Biochemist: What surface does this antibody Fv cover on its target, a RES domain-containing protein from a Gemmatimonadota bacterium?

The target sequence is: MVSTPDQVLELWRVFPWDESAKTGARFSPSHIPPPTGRGRFDLPREISHVLYLAESPEHAVAEMIQPWRGRGLSAAHLRRATHPLALVRVTADISGTSVADLCDPEVLVNTGVAPDRSASRHRDVTQPLARRVWDRGFAGLRWWSSFWGDWHTCTLFTSRAAAGMSFGEPERLAITHAAVTGAAEWLGIELL

The starting Fv is: VH: EVQLVQSGAEVKKPGESLKISCKGSGYNFIGSDIGWVRQMPGKGLEWMGIIDPRVSIARYSPSFQGQVTISADKSITTAYLQWSSLKASDTAMYYCARNFNNNGFWLMDLWGQGTLVTVSS VL: DIVMTQTPLSSPVTLGQPASISCRSSQSFDEDSEHDGLSWLQQRPGQPPRLLIYEVDVLDSGVPDRFSGSGAGTDFTLKISRVEAEDVGVYYCMQAGKEPDTFGGGTKVEIK

Predicted complex (target, then binder):
Amino acid sequence: MVSTPDQVLELWRVFPWDESAKTGARFSPSHIPPPTGRGRFDLPREISHVLYLAESPEHAVAEMIQPWRGRGLSAAHLRRATHPLALVRVTADISGTSVADLCDPEVLVNTGVAPDRSASRHRDVTQPLARRVWDRGFAGLRWWSSFWGDWHTCTLFTSRAAAGMSFGEPERLAITHAAVTGAAEWLGIELL
Amino acid sequence: EVQLVQSGAEVKKPGESLKISCKGSGYNFIGSDIGWVRQMPGKGLEWMGIIDPRVSIARYSPSFQGQVTISADKSITTAYLQWSSLKASDTAMYYCARNFNNNGFWLMDLWGQGTLVTVSS
Amino acid sequence: DIVMTQTPLSSPVTLGQPASISCRSSQSFDEDSEHDGLSWLQQRPGQPPRLLIYEVDVLDSGVPDRFSGSGAGTDFTLKISRVEAEDVGVYYCMQAGKEPDTFGGGTKVEIK
Repeated sequence: MVSTPDQVLELWRVFPWDESAKTGARFSPSHIPPPTGRGRFDLPREISHVLYLAESPEHAVAEMIQPWRGRGLSAAHLRRATHPLALVRVTADISGTSVADLCDPEVLVNTGVAPDRSASRHRDVTQPLARRVWDRGFAGLRWWSSFWGDWHTCTLFTSRAAAGMSFGEPERLAITHAAVTGAAEWLGIELL
Repeated sequence: EVQLVQSGAEVKKPGESLKISCKGSGYNFIGSDIGWVRQMPGKGLEWMGIIDPRVSIARYSPSFQGQVTISADKSITTAYLQWSSLKASDTAMYYCARNFNNNGFWLMDLWGQGTLVTVSS
Repeated sequence: DIVMTQTPLSSPVTLGQPASISCRSSQSFDEDSEHDGLSWLQQRPGQPPRLLIYEVDVLDSGVPDRFSGSGAGTDFTLKISRVEAEDVGVYYCMQAGKEPDTFGGGTKVEIK
């Protein structure tokens, strides 16, 4: 309904990186973290893992650094789970399946969610929505970023999308990285 | 100044109602959540629940579900913790804290000064 | 609920000497995720809690570098390399990996 059968998506993520991690292992670019129940669109892990992706490098970085708005960001903050952060391109060929674009009001209504609840960041709203999208056969969903109305998160259900995904060469993030400086400028974050 | 300022200490009797407040200032109030934490006299910290003030949707620890109400009024950048009928066991210090929750990342970085609630007959 | 167990309960320390605080969870809460919701809080006498460390080892802004965190899985450690008088208080670990968020029972650091 939302995406066409011949669509190839170019997406981005920021992740904690171990350069020696084997393909698919924790801290590799291709790692698919299991759902914790705390993510906006988490499904039960026996149904599918999910991967949260951004439509630009700056947005991917912005999702990770936005808590520093009104504060200073230093190189020490570019870490998660005791590892340095890296940026990676994710190419997802979803030809023959579709992603539900919930920013389109007609699509949102057709998935059975009232429009006045579509902007909620609360998991009591967003996780049932993700399950409805899954139950309707989609490989993922696209919706507003939790903190910006102009940016979009593309969330892929990896049990359906993984075969079409490939991961580029990661780039270690530094205060001087263009995606970091661009995201910080957008958010009004001082780089230290 | 970025801060959370809580309402003053309360002395109450069992069965009375109470609503205490937590006012955020100096930052974008609806850009983050407000959590509530109880500290009973001489004891550690207990997470009570959290509210997204943009949409006024709260979640509760199972231990506190049905025991308290968490609410917010974003027009005055204030969150509330409320009891309909206090018990002596509600005697404690109550803290509010700003909470960032983004895709599994948690940051509880700004704390209110606390509100002491004393419930005795 | 995930139980967080801290040891020791009390850590009397000579000024300028190191202190080490252990926190153990009843089960893993990282679950192969890309986040570790383990934080350390400091509560000085008569004051509210203050964030020291998040994501196991990241110092919050303004926290002195004599504080450090480490650990993985179910075992985590807070270290103070040289205890100063201002470090007196109770230290709590906190997990936010699985709701409800839970805290350790606290460790009192005091000068002997």

Structural biologist: An arginine-rich patch, mostly loops. HC and LC mark the antibody's heavy and light chains, each numbered sequentially; other residues are the target's. All structures and effects on binding here are computed, not measured.

Biochemist: Would HC arginine 54 to phenylalanine, LC aspartate 32 to threonine and LC serine 61 to aspartate mature affinity?

Structural biologist: No, predicted affinity erodes sharply. HC Phe54 loses arginine's hydrogen bond to the Ala119 backbone and its packing against Arg121, while LC Thr32 loses a backbone bond to His31.

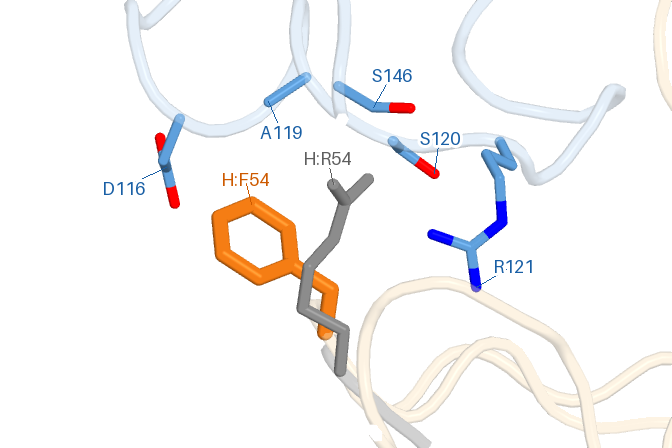
HC arginine 54 (gray) to phenylalanine (orange), with target residues including Ala119 and Arg121 in blue. These views use one predicted model apiece and draw its polar contacts as dashes; the text counts only contacts that most of the models share.

Biochemist: What do HC asparagine 103 to aspartate, HC aspartate 109 to leucine and LC glycine 97 to glutamate do to affinity?

Structural biologist: They raise predicted affinity, making this variant the current lead. In CDR-H3, HC Asp103 still rests against Tyr52 and adds a salt bridge to Arg40, perhaps outweighing the bridge HC position 109 loses with Arg71.

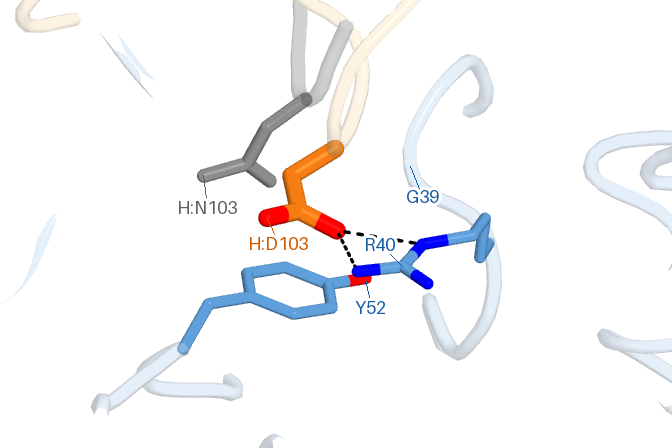
HC asparagine 103 to aspartate, beside target Arg40 and Tyr52.

Biochemist: Does a variant with HC valine 55 to aspartate, HC glycine 104 to phenylalanine and HC phenylalanine 105 to glutamate retain, exceed or fall short of the lead's binding?

Structural biologist: It retains predicted binding, so the lead stands. HC Asp55 gains a hydrogen bond to His122, but HC Glu105 gives up packing against Arg80, possibly cancelling the gain. HC Phe104 finds no stable partner.

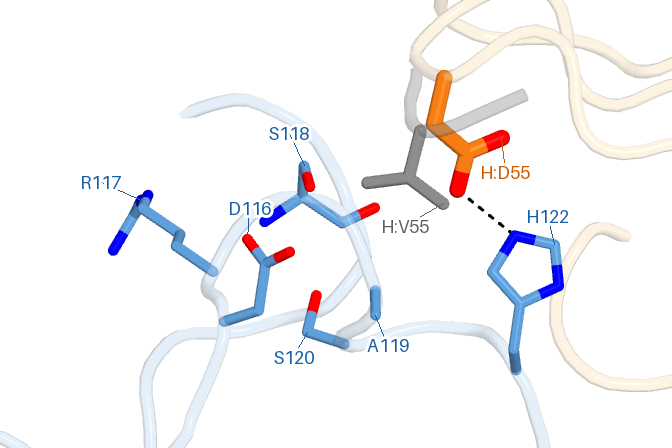
HC valine 55 to aspartate, near target Ser120 and His122.

Biochemist: Are HC valine 55 to asparagine, HC leucine 107 to tryptophan and LC glutamate 34 to asparagine affinity-maturing?

Structural biologist: No, modelled affinity drops steeply. Neutral LC Asn34 cannot keep the salt bridge to Arg13, and the bulkier HC Trp107 loses leucine's contact with Pro67.

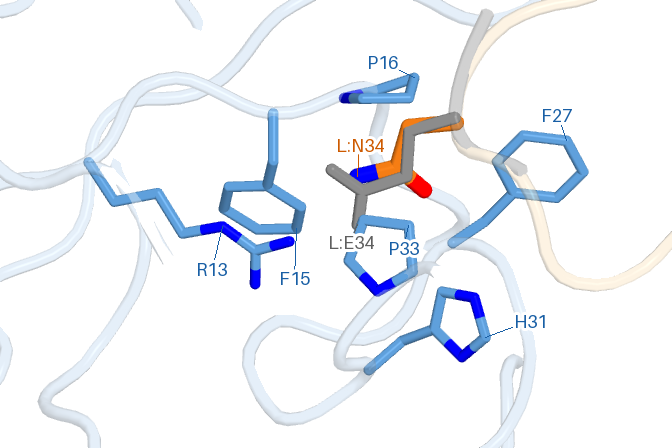
LC glutamate 34 to asparagine, near target Arg13, Pro16 and Pro33.

Biochemist: How do HC arginine 59 to leucine, HC phenylalanine 100 to leucine and HC aspartate 103 to glycine affect affinity?

Structural biologist: They lower computed affinity. HC Leu59 removes a positive charge near Arg123 and HC Leu100 still meets Pro67, but HC Gly103 abandons Arg40 and Tyr52, the likeliest cost.

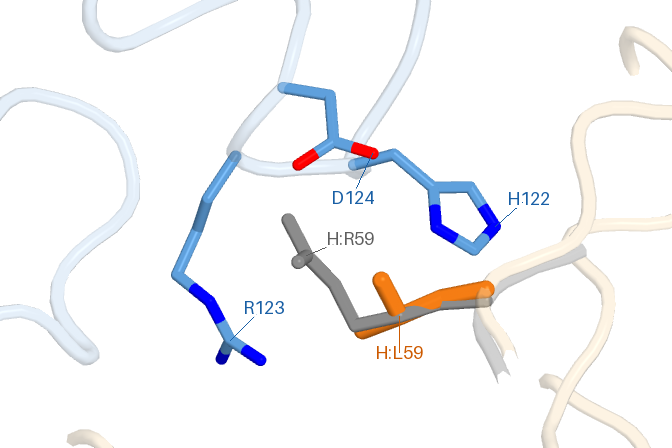
HC arginine 59 to leucine, near target His122, Arg123 and Asp124.

Biochemist: How does binding compare with the lead after HC phenylalanine 105 to leucine, LC aspartate 57 to isoleucine and LC leucine 59 to phenylalanine?

Structural biologist: It is predicted to fall far short. HC position 105 shifts from Arg80 to Pro67, LC position 57 from Thr82 to Ala81, and LC Glu55 trades its bond to the Ala81 backbone for a bridge to Arg80. These exchanges don't clearly explain so large a loss.

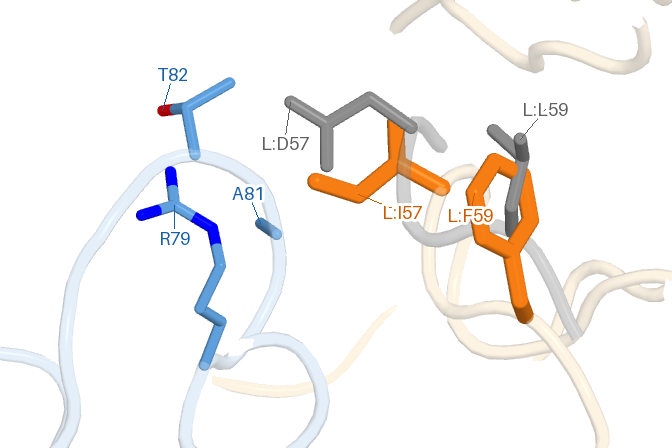
LC aspartate 57 to isoleucine and leucine 59 to phenylalanine, with target Arg79, Ala81 and Thr82.

Biochemist: Would HC valine 55 to aspartate, HC glycine 104 to phenylalanine and LC valine 58 to asparagine mature affinity?

Structural biologist: Yes, predicted affinity improves, and this becomes the current lead. HC Asp55 bonds to His122, and HC Phe104 now nestles against Tyr52, Glu63 and Met64. Earlier, HC Glu105 may have masked this pair's benefit, though LC Asn58 could also contribute.

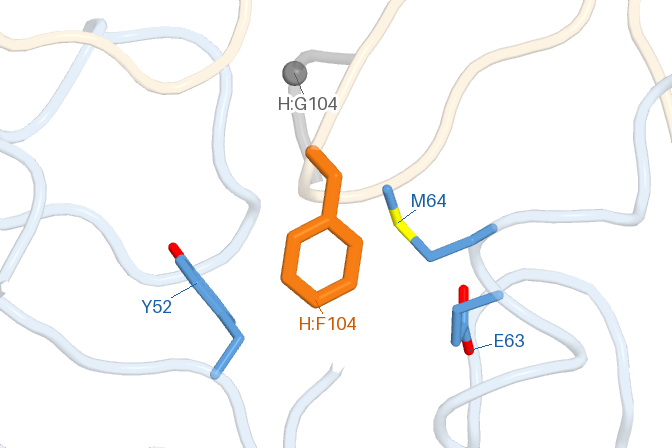
HC glycine 104 to phenylalanine near target Tyr52, Glu63 and Met64, with the old binder overlaid on the new pose.

Biochemist: What do HC tryptophan 106 to glutamate, LC aspartate 30 to tryptophan and LC glutamate 97 to aspartate do?

Structural biologist: They greatly lower expected affinity. HC Glu106 swaps packing against Arg38 for a salt bridge, while LC Trp30 makes the opposite swap at Arg45. Rings and acids can both suit arginine, but apparently not interchangeably.

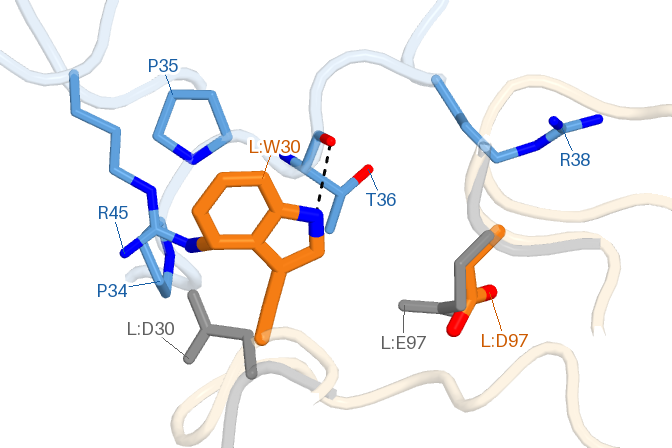
LC aspartate 30 to tryptophan and glutamate 97 to aspartate, with target Arg38 and Arg45.

Biochemist: With HC arginine 54 to threonine, HC aspartate 103 to leucine and LC alanine 96 to aspartate, does binding match, beat or trail the lead's?

Structural biologist: Modelled binding trails far behind. HC Leu103 keeps the packing but forfeits salt bridges to Arg40 and Arg123, and the short HC Thr54 no longer reaches Arg121.

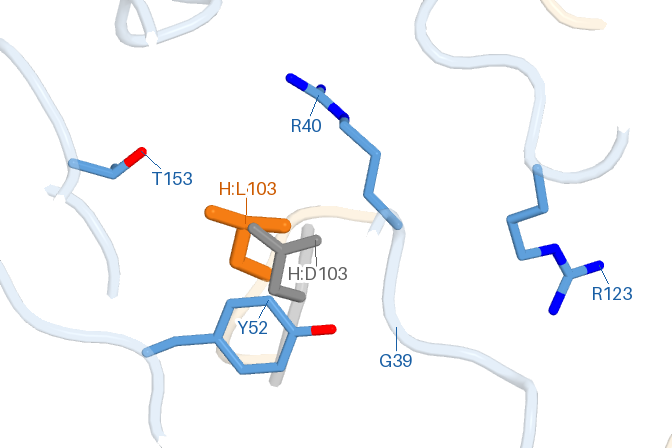
HC aspartate 103 to leucine, among target Arg40, Tyr52, Arg123 and Thr153.

Biochemist: Do HC arginine 54 to lysine, LC asparagine 58 to valine and LC alanine 96 to glutamine mature affinity?

Structural biologist: No, predicted affinity erodes. HC Lys54 only grazes Arg121, perhaps because it lacks arginine's flat stacking group, and HC Leu107 leaves Pro67. LC Val58 gains contact with His77 and Arg79, seemingly not enough.

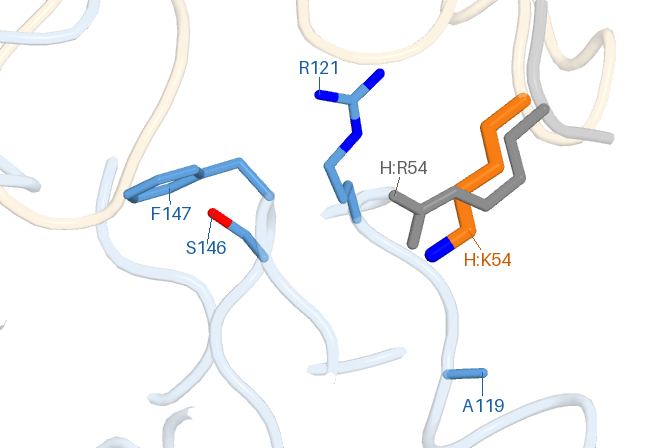
HC arginine 54 to lysine, near target Ala119 and Arg121.

Biochemist: What happens to affinity with HC glycine 31 to asparagine, LC glutamate 31 to proline and LC aspartate 32 to glutamate?

Structural biologist: Computed affinity rises, and all three replacements enter the current lead. The longer LC Glu32 adds a hydrogen bond to His31. LC Pro31 keeps the backbone bond to Arg26 and may stiffen CDR-L1, while HC Asn31 only brushes the target.

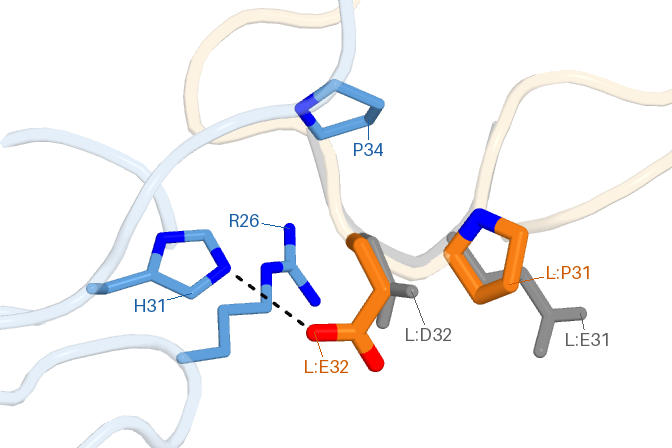
LC aspartate 32 to glutamate and glutamate 31 to proline, with target Arg26, His31 and Pro34.

Biochemist: Where do HC leucine 109 to alanine, LC glutamate 32 to leucine and LC aspartate 101 to methionine leave binding relative to the lead?

Structural biologist: About level in the prediction, so the lead stays. LC Leu32 replaces a side-chain bond to His31 with packing. HC Ala109 leaves Pro67 and LC Met101 loses a bridge to Arg38, suggesting those contacts are dispensable or compensated.

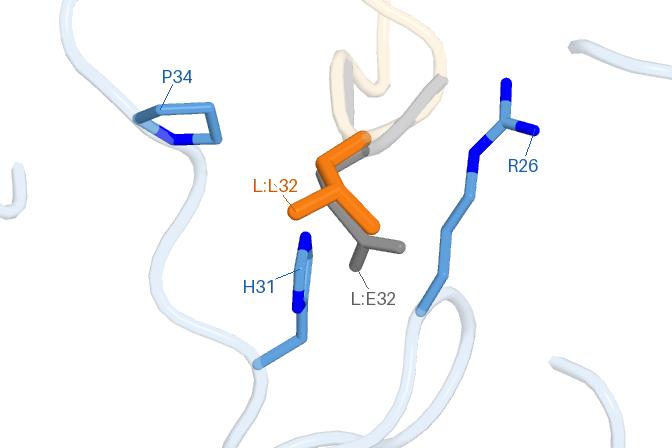
LC glutamate 32 to leucine, beside target His31 and Pro34.

Biochemist: Would HC aspartate 33 to tyrosine, HC phenylalanine 105 to histidine and LC serine 33 to glycine count as affinity-maturing?

Structural biologist: No, predicted affinity falls heavily. HC Tyr33 still touches Arg121 but loses the salt bridge. HC His105 adds a bond to the Met64 backbone, yet may be too polar for Met64 and Pro67.

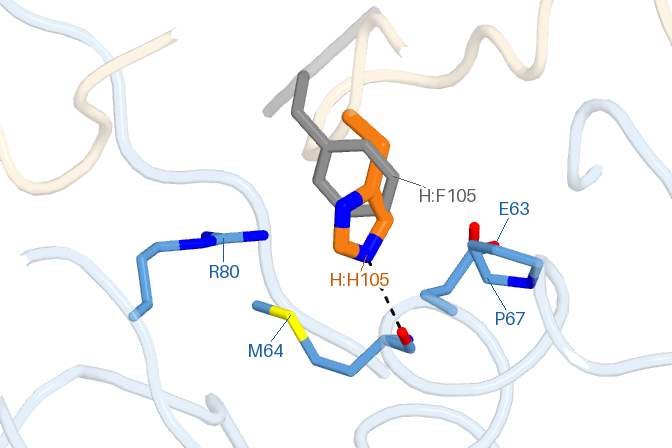
HC phenylalanine 105 to histidine, near target Met64 and Pro67.

Biochemist: What do HC aspartate 103 to methionine, LC glutamate 32 to histidine and LC aspartate 57 to asparagine do to affinity?

Structural biologist: They lower modelled affinity sharply. Uncharged HC Met103 keeps Tyr52 but lets go of Arg40, and LC His32 loses the side-chain bond to His31.

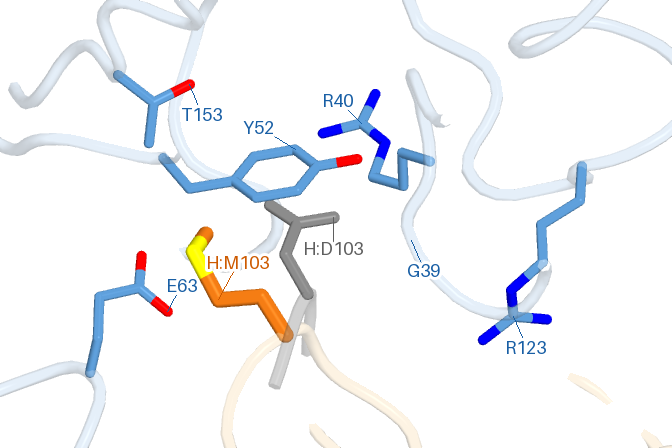
HC aspartate 103 to methionine, near target Arg40 and Tyr52.

Biochemist: Does combining HC aspartate 33 to lysine, HC phenylalanine 105 to asparagine and HC leucine 109 to asparagine retain, exceed or fall short of the lead's binding?

Structural biologist: Predicted binding falls short. All three bond to the target's backbone, but HC Lys33 loses the Arg121 bridge and puts positive charge near Arg123. HC Asn102 also loses its bonds to Glu63 and Arg123.

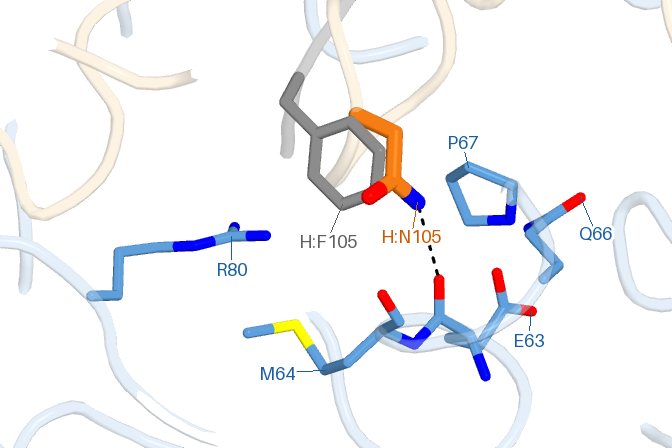
HC phenylalanine 105 to asparagine, near target Glu63, Met64 and Pro67.

Biochemist: Would LC aspartate 30 to glutamate, LC serine 33 to valine and LC glutamate 55 to leucine mature affinity?

Structural biologist: No, expected affinity declines. LC Glu30 still pairs with Arg45 and LC Val33 keeps its backbone bond to Arg26. The likelier costs are the bridges lost between LC position 55 and Arg80, and between HC Asp103 and Arg40.

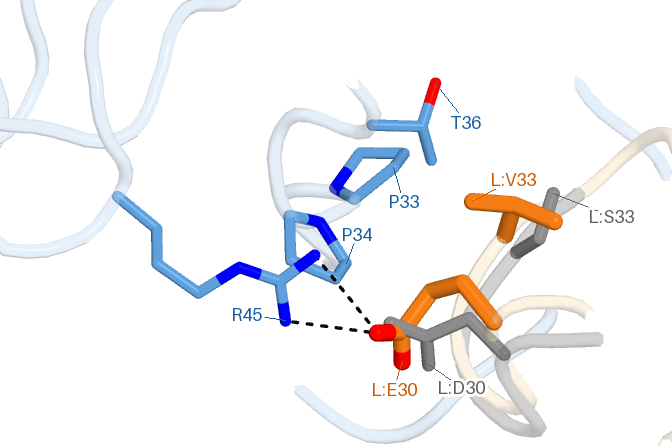
LC aspartate 30 to glutamate and serine 33 to valine, with target Pro34, Thr36 and Arg45.

Biochemist: Which design is best overall?

Structural biologist: The current lead, predicted to bind far better than the start. It carries HC Asn31, Asp55, Asp103, Phe104 and Leu109, with LC Pro31, Glu32, Asn58 and Glu97.

Its sequence is: VH: EVQLVQSGAEVKKPGESLKISCKGSGYNFINSDIGWVRQMPGKGLEWMGIIDPRDSIARYSPSFQGQVTISADKSITTAYLQWSSLKASDTAMYYCARNFNNDFFWLMLLWGQGTLVTVSS VL: DIVMTQTPLSSPVTLGQPASISCRSSQSFDPESEHDGLSWLQQRPGQPPRLLIYEVDNLDSGVPDRFSGSGAGTDFTLKISRVEAEDVGVYYCMQAEKEPDTFGGGTKVEIK

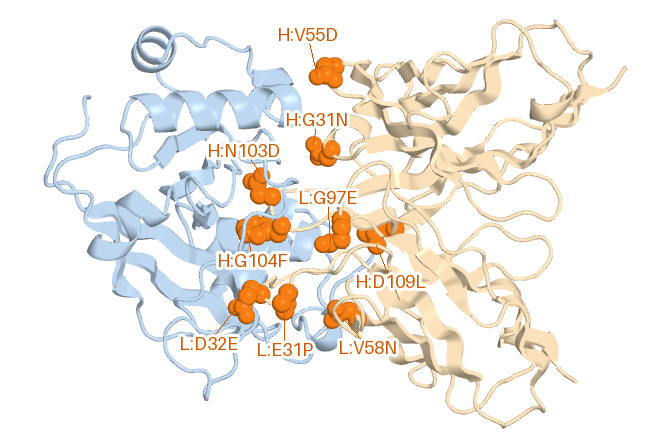
The final complex, with the target pale blue, the binder pale orange and replaced side chains as orange spheres.

Biochemist: So what does this target want from a binder?

Structural biologist: The replacements come in groups, so individual roles are inferred. The predictions favor acids facing particular arginines: HC Asp103 at Arg40, HC Asp33 at Arg121, LC Glu34 at Arg13, LC Asp30 at Arg45 and LC Glu55 at Arg80. They also favor a nonpolar CDR-H3 surface, with HC Phe104 against Tyr52, HC Phe105 and HC Leu107 against Pro67, and HC Trp106 against Arg38. HC Asp55 and LC Glu32 supply hydrogen bonds to target histidines, though leucine seems tolerated at the latter position.

They disfavor removing the acids at those arginines or making that CDR-H3 surface polar. Charge alone is a poor guide, however: HC Arg54 sits beside Arg121, yet every variant replacing it is predicted to bind less well.